Fitting a nanobody to an exposed sheet on GrpE

A patch of exposed beta strands poses an awkward chemical problem. Greasy side chains lie beside charged ones and open backbone edges, so a binder must cover the former without stranding the latter away from water. The target here was such a patch on GrpE, a co-chaperone from Clostridia, and the binder was a nanobody.

Target sequence: MLADKEKKNLKDEELKAEENAENAENSEANEPAPEPETNELEKAKEEINALNDKYLRLCAEYDNFKKRTAREKEAIYIDAAADAIKELLPVMDNLERAIGSISDKESDIYKGVEMVYKQTEEIFKKLGVCETKAVGEEFNPELHNAVMHIEDENVTENTVVEEFQKGYTYKDKVLRYSMVKVAN

Starting nanobody: QVQLVESGGGLVQAGGSLRLSCAASGRTFDILAMGWFRQAPGKEREFVAVVKTTGDSTDYAHSVKGRFTISRDNAKNTVYLQMNSLKPEDTAVYYCAVLDSDSEGEGFNYWGQGTQVTVSS

This is the structural model for those sequences.
Amino acid sequence: MLADKEKKNLKDEELKAEENAENAENSEANEPAPEPETNELEKAKEEINALNDKYLRLCAEYDNFKKRTAREKEAIYIDAAADAIKELLPVMDNLERAIGSISDKESDIYKGVEMVYKQTEEIFKKLGVCETKAVGEEFNPELHNAVMHIEDENVTENTVVEEFQKGYTYKDKVLRYSMVKVAN
Amino acid sequence: QVQLVESGGGLVQAGGSLRLSCAASGRTFDILAMGWFRQAPGKEREFVAVVKTTGDSTDYAHSVKGRFTISRDNAKNTVYLQMNSLKPEDTAVYYCAVLDSDSEGEGFNYWGQGTQVTVSS
């Protein structure tokens, strides 16, 4: 009977028994009052209502805990993957350096290094790793680290004009800022 | 982790030439760019020239463009600054600097001790 409507079920007819006891008791002084059984019933109903409140609050807290825990687990997985991928970024940097250092672009060595680079790019794309756009963009301190400034009348102020090191993101998490040259 | 040794400074008459050298040693694997900066007495240190180690891109301060040439020998991890048509205002201590992949802050993270260039009128 406690399933639901505290107002409806608890108050009415049973409480009347308490009131009738009061009327029957014109006796002494209002000594009023032996503790009627209905007083025990009212205490029990109040305890039931308090427990129901606690139960509903606990259910809400548990649901919030489940949602928070699921988000925390996903964040931990993403952070762990990001850390591992970040450790691989120097390999990408070194492949780019090797490509830039090989003068004979028709050599088998150049073609081999370029193939490894392209394969690694494809793997990064599958993982959700993206290059940060830099050259030609407006400087953005959340994505770029300006390591050098120059004067360039031919471009808008605060424009990235060169990239010294590529930046990367993983699922909207910044793995590494681009190191860039910015026009004043 | 990277040590830089400059050489080639000295005294020269206006209109003359000097060639600076800077040899990098230690952990040179991660060098992204090498460059030159200078500081005249009573002035702030200023950019002179930079060369990127990938793609060999170069850039110069406006005041030296056309007179100075930066170049790099990857086999020796050495950067050079050829300074032609020198003027008295080029008088400064010239510093070699390196940007490597471990930079967490702004700008170049390894510096040489500097070499004096004096241009007399």

Numbering runs sequentially along each chain, with no antibody scheme applied. All structures and binding outcomes here were predicted from models of the interface, and none was measured. Each round altered the best design so far, the template.

In the starting model, the nanobody's Ala33 and Leu99 lay against the target's Phe164, while Phe47 and Val50 covered the target's Met148. Around them, the binder's Lys52, Ser57 and Asp59 reached the target's Glu163 backbone, Glu162 and Lys181, respectively.

Round one changed glycine 55 to tyrosine in CDR2 and aspartate 100 to tryptophan in CDR3. In simulations, the variant was predicted to bind less favorably than the template. The original residues had only grazed the target's Gly100 and Met179, respectively. The variant could not be placed reliably, so any crowding by the two rings is conjecture.

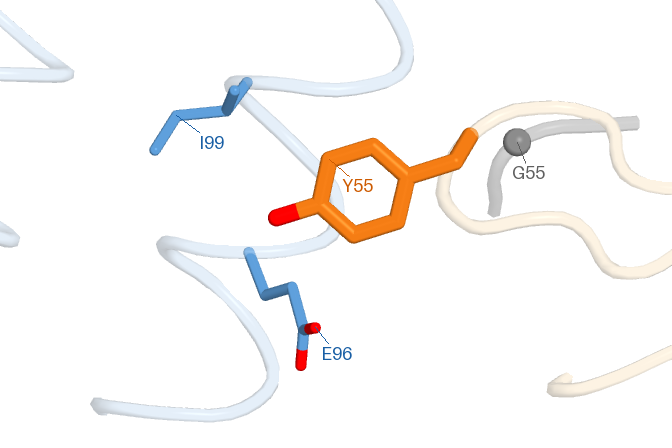
Glycine 55 to tyrosine near the target's Glu96 and Ile99, with the old side chain gray, the new one orange and target residues blue. Dashes in these pictures mark polar contacts in a single prediction; some don't hold up in repeat predictions, and the text doesn't count them.

Following round two's change, glutamate 106 to proline in CDR3, the binder was expected to hold the target less tightly. Glu106 had made no consistent contact, and the variant's position was uncertain, so the contacts offered no explanation.

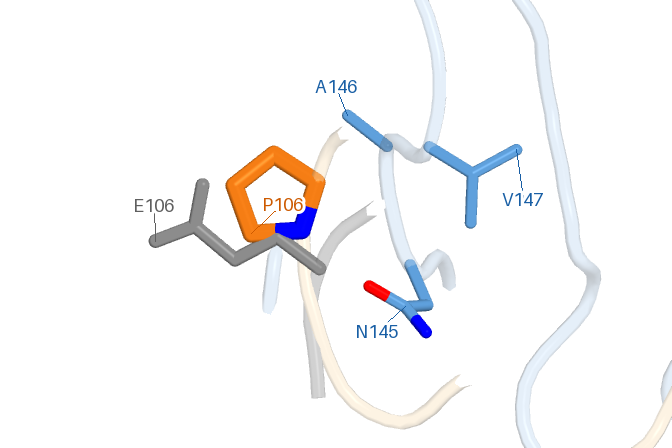
Glutamate 106 to proline near the target's Asn145, Ala146 and Val147.

Round three combined phenylalanine 29 to histidine in CDR1 with serine 103 to glycine and glycine 107 to alanine in CDR3. Judged against the template, these diminished predicted binding. Phe29 had rested on the target's Asn94 and hydrogen-bonded through its backbone to Arg97, while the other two only brushed the surface. No dependable model emerged, and the effects could not be separated.

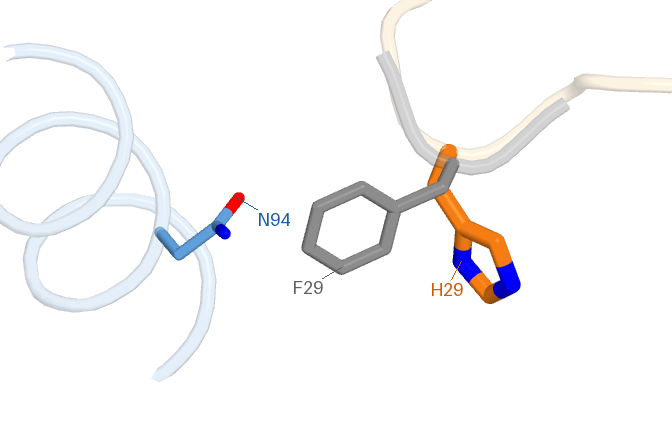
Phenylalanine 29 to histidine beside the target's Asn94.

Round four changed leucine 32 to methionine in CDR1, and the variant was computed to bind less favorably. Leu32 had leaned on the target's Gln165. Methionine is also hydrophobic but longer and more flexible, so shape may have mattered, although its placement was unresolved.

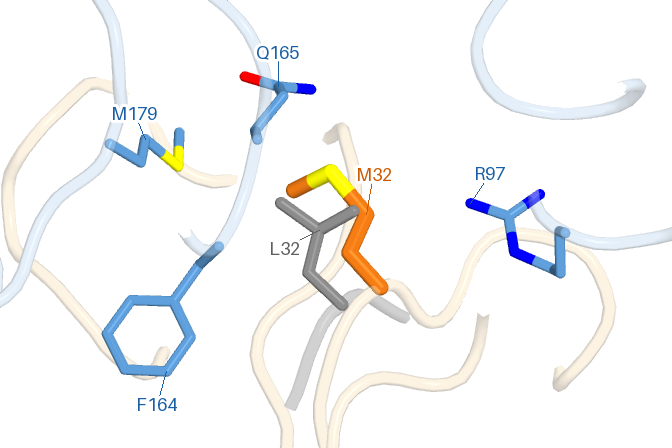
Leucine 32 to methionine among the target's Arg97, Phe164, Gln165 and Met179.

After leucine 99 to threonine in CDR3, the round five binder was predicted to bind less tightly. Leu99 had covered the target's Val147 and Phe164. The variant gave no trustworthy pose, but a shorter, partly polar side chain would plausibly cover those nonpolar groups poorly.

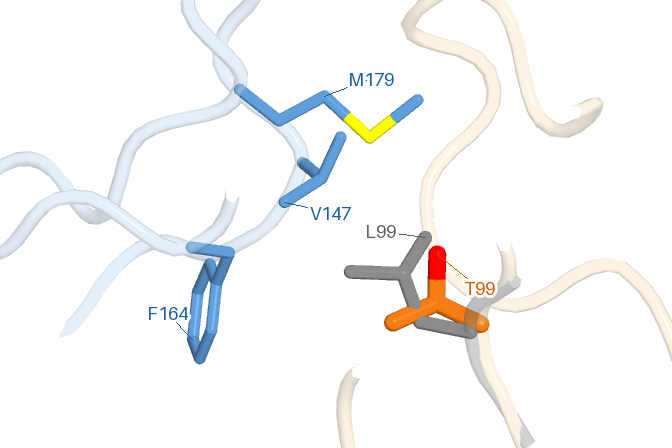
Leucine 99 to threonine, laid onto the template's pose, with the target's Val147, Phe164 and Met179.

Round six paired serine 101 to tyrosine with glycine 107 to histidine, both in CDR3, and this diminished computed binding. Ser101 had skimmed the target's Gln165 and Met179, and Gly107 its Val147. With no reliable placement, neither new ring could be singled out. The starting design was still the template.

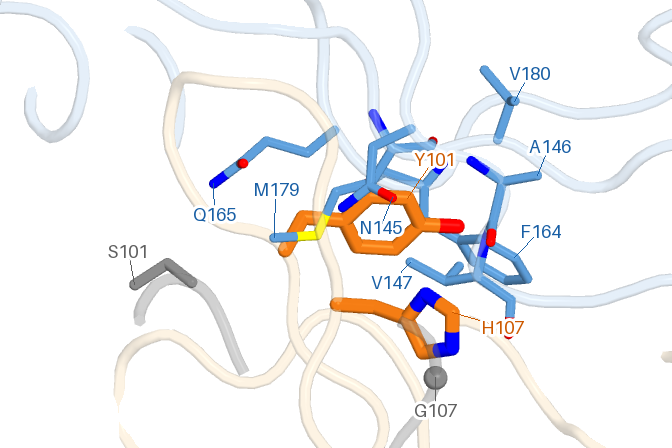
Serine 101 to tyrosine and glycine 107 to histidine, laid onto the template's pose, near the target's Val147, Gln165 and Met179.

Round seven changed threonine 54 to tyrosine and aspartate 59 to threonine in CDR2, along with aspartate 100 to threonine in CDR3. In simulations, this variant was predicted to bind more favorably, and it became the template. Tyr54 kept the contact with the target's Arg97, offering a broad ring of the kind arginine often lies against. Thr59 exchanged the salt bridge to the target's Lys181 for a hydrogen bond and also met Met148, a pairing that suits a side chain bearing both a hydroxyl and a methyl. Thr100 stayed marginal, while the binder's Lys52 gained a salt bridge to the target's Glu162. The credit belonged to the set as a whole.

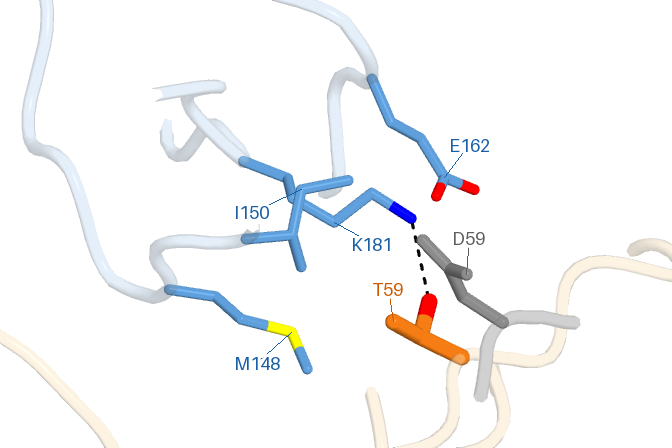
Aspartate 59 to threonine among the target's Met148, Ile150, Glu162 and Lys181.

Following serine 103 to asparagine in CDR3, the round eight binder was expected to bind more tightly, and the change was kept. Serine had scarcely reached the target's Met179, whereas asparagine settled against it. The extra length probably supplied contact while keeping this loop position polar.

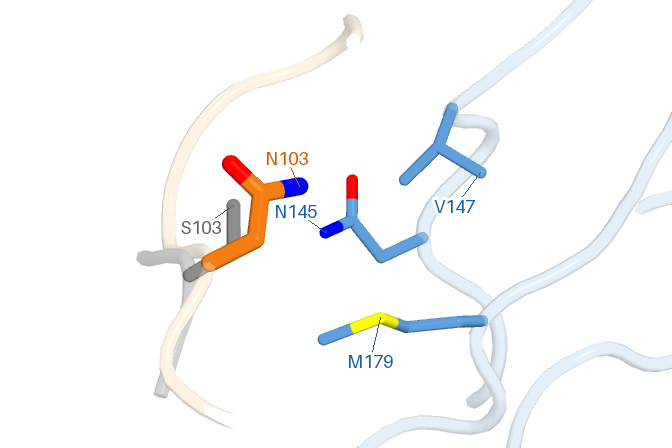
Serine 103 to asparagine near the target's Asn145, Val147 and Met179.

In round nine, leucine 99 to valine greatly diminished predicted binding. Leu99 by then spanned the target's Val147, Phe164 and Met179, but valine retained only Val147. A new backbone hydrogen bond between the binder's Gly107 and the target's Ala146 did not compensate. Taken with the earlier threonine, this suggested that the position needed leucine's reach as well as its hydrophobicity.

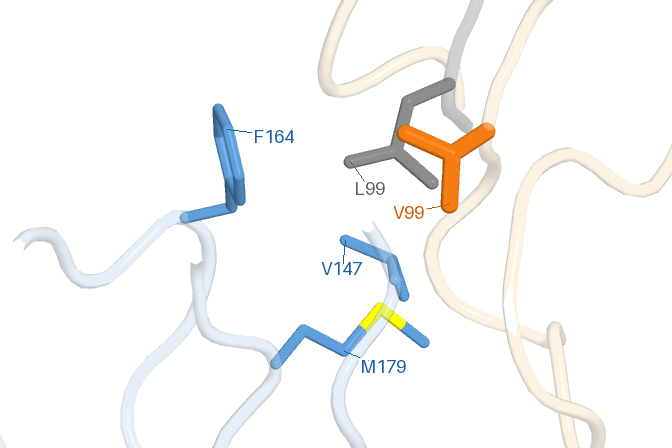
Leucine 99 to valine facing the target's Val147, Phe164 and Met179.

Round ten changed phenylalanine 108 to leucine in CDR3, and the modeled complex formed less favorably. Phe108 had lightly touched the target's Val147 and Met148, and leucine brushed only Val147. The binder's Gly107 gained a backbone hydrogen bond to Val147, but its Thr59 lost contact with Met148. The ring may therefore have helped position its neighbors.

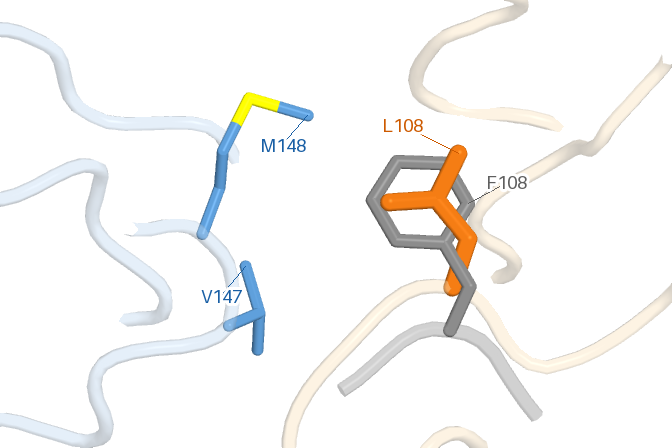
Phenylalanine 108 to leucine near the target's Val147 and Met148.

Round eleven returned to glutamate 106 to proline. On this template the binder was predicted to bind more tightly, and the proline was carried forward. Both residues only grazed the target's Asn145 and Ala146, so contacts did not explain the gain. Proline restricts the backbone, and the opposite result in round two suggests that any such benefit depended on the surrounding sequence.

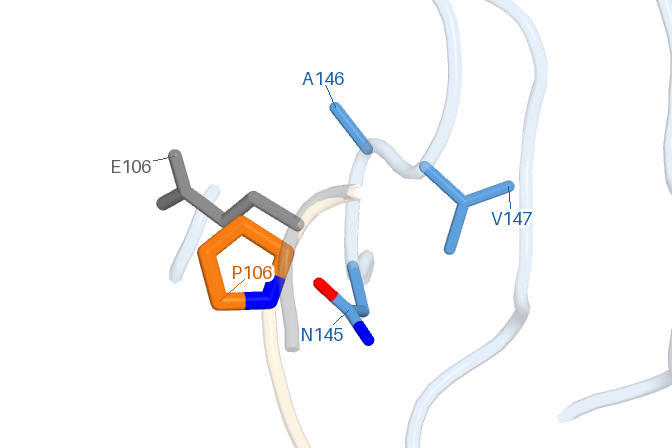
Glutamate 106 to proline beside the target's Asn145, Ala146 and Val147.

Round twelve's change, serine 101 to alanine, left computed binding about the same, and the template kept its serine. Both residues hydrogen-bonded to the target's Gln165 through their backbone, which would explain why the hydroxyl seemed dispensable.

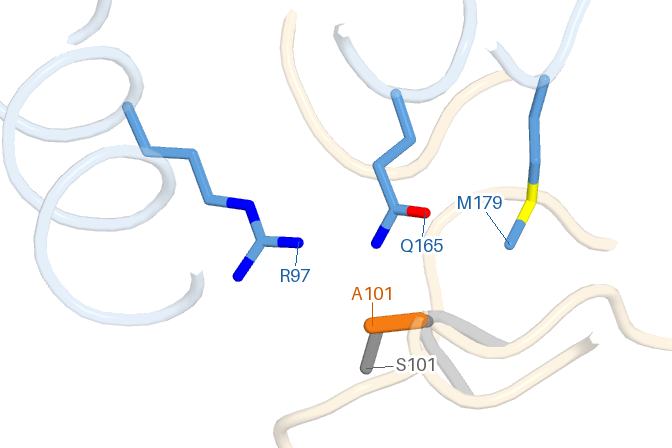
Serine 101 to alanine near the target's Arg97, Gln165 and Met179.

Round thirteen combined lysine 52 to phenylalanine, tyrosine 54 to aspartate and proline 106 to isoleucine. In simulations, the variant was predicted to bind far less favorably. Lys52 had lain along the target's Glu162 and Phe164, forming a salt bridge to the former and a hydrogen bond to the Glu163 backbone. Phenylalanine can make neither bond. Tyr54 had both rested on and hydrogen-bonded to the target's Arg97, while Pro106 was peripheral. Losing the lysine is a plausible cause, but the changes came together and the pose was unresolved.

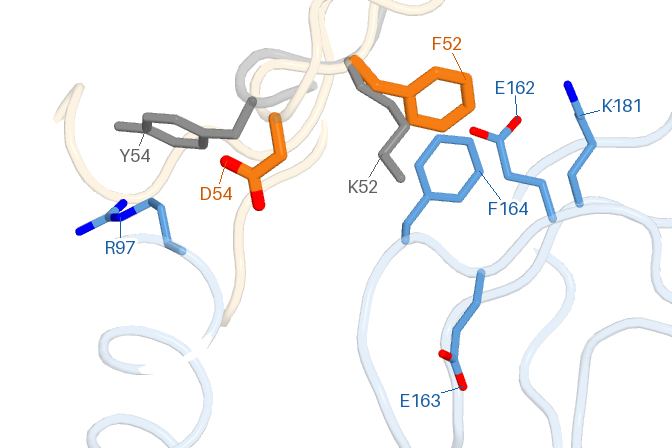
Lysine 52 to phenylalanine and tyrosine 54 to aspartate, laid onto the template's pose, with the target's Arg97, Glu162, Glu163 and Phe164.

Following phenylalanine 29 to aspartate and glycine 107 to methionine in round fourteen, the binder was expected to bind more tightly, and both changes entered the template. Phe29 by then only skimmed the target's Arg97, as did Asp29. Gly107 had brushed the target's Ala146 and Val147, and Met107 brushed Val147 alone. These faint contacts did not account for the improvement or show which change supplied it.

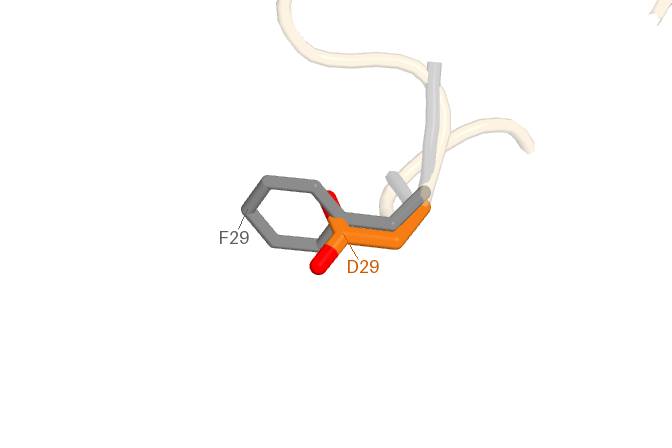
Phenylalanine 29 to aspartate, with no target residue close enough to be drawn.

Round fifteen changed threonine 59 to aspartate, asparagine 103 to phenylalanine and methionine 107 to glycine. Judged against the template, predicted binding fell sharply. The variant gave up the threonine that met the target's Met148 and Lys181, the asparagine on its Met179, and the methionine near its Val147. It could not be docked with confidence, leaving each change's share unknown.

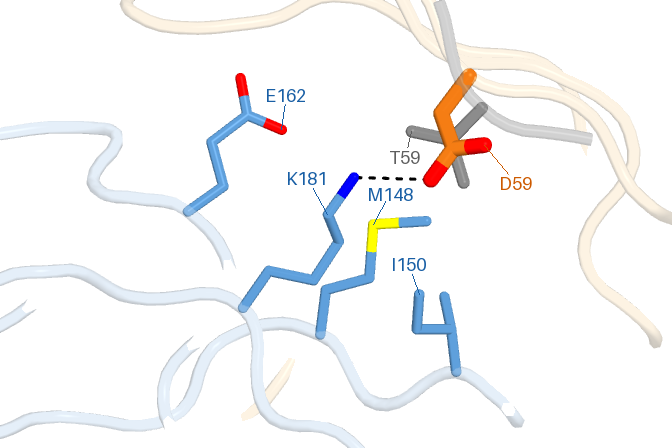
Threonine 59 to aspartate among the target's Met148, Ile150, Glu162 and Lys181.

Round sixteen changed leucine 32 to aspartate, and the variant was computed to bind far less favorably. In this template Leu32 sat against the target's Phe164 and Met179. No reliable pose was found, but a carboxylate there would probably shed water without gaining a partner. Methionine had also fared worse earlier, suggesting that both shape and nonpolar character counted.

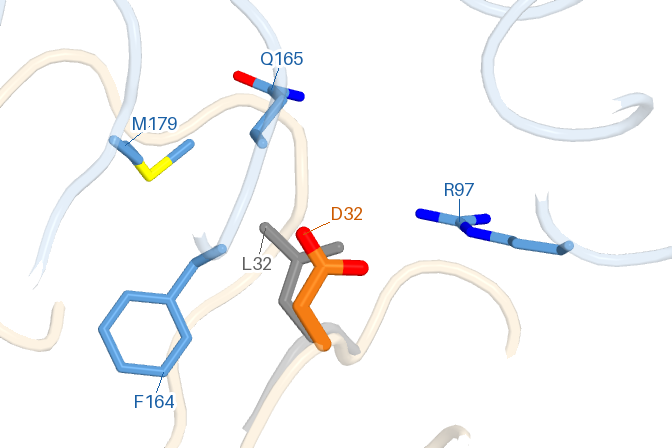
Leucine 32 to aspartate, laid onto the template's pose, with the target's Arg97, Phe164, Gln165 and Met179.

The best design overall was the one from round fourteen, carrying Asp29, Tyr54, Thr59, Thr100, Asn103, Pro106 and Met107. It was predicted to bind far better than the start, with moderate confidence in its modeled interface.

Final nanobody: QVQLVESGGGLVQAGGSLRLSCAASGRTDDILAMGWFRQAPGKEREFVAVVKTYGDSTTYAHSVKGRFTISRDNAKNTVYLQMNSLKPEDTAVYYCAVLTSDNEGPMFNYWGQGTQVTVSS

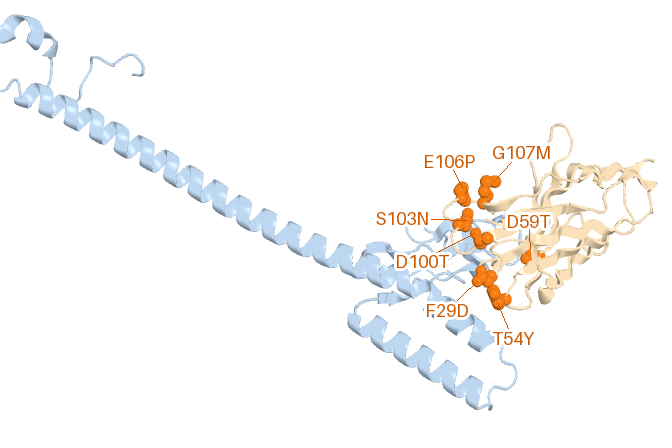
The whole final complex, with the target pale blue, the binder pale orange and the side chains that differ from the start as orange spheres.

The predictions favor a binder that covers the target's Val147, Phe164 and Met179, using leucines at 32 and 99, with Ala33 beside Phe164 and Asn103 against Met179. The target's Met148 and Ile150 take further nonpolar cover, from Phe47 on both and Val50 on Met148. At the polar rim, the favored design places Lys52 and Ser57 at the target's Glu162, Thr59 between its Met148 and Lys181, and Tyr54 on its Arg97, though none of these was tested alone. Binder positions 101 and 105 hydrogen-bond through their backbones to the target's Gln165 and Asn145, and either serine or alanine serves at 101.

The models argue against shortening Leu99, putting charge or methionine at 32, or trimming Phe108 to leucine. More tentatively, they discourage replacing Lys52 or adding large rings at 55, 100, 101 and 103. Proline at 106 was favored only on the later template, so such loop changes are best judged in the sequence that will carry them.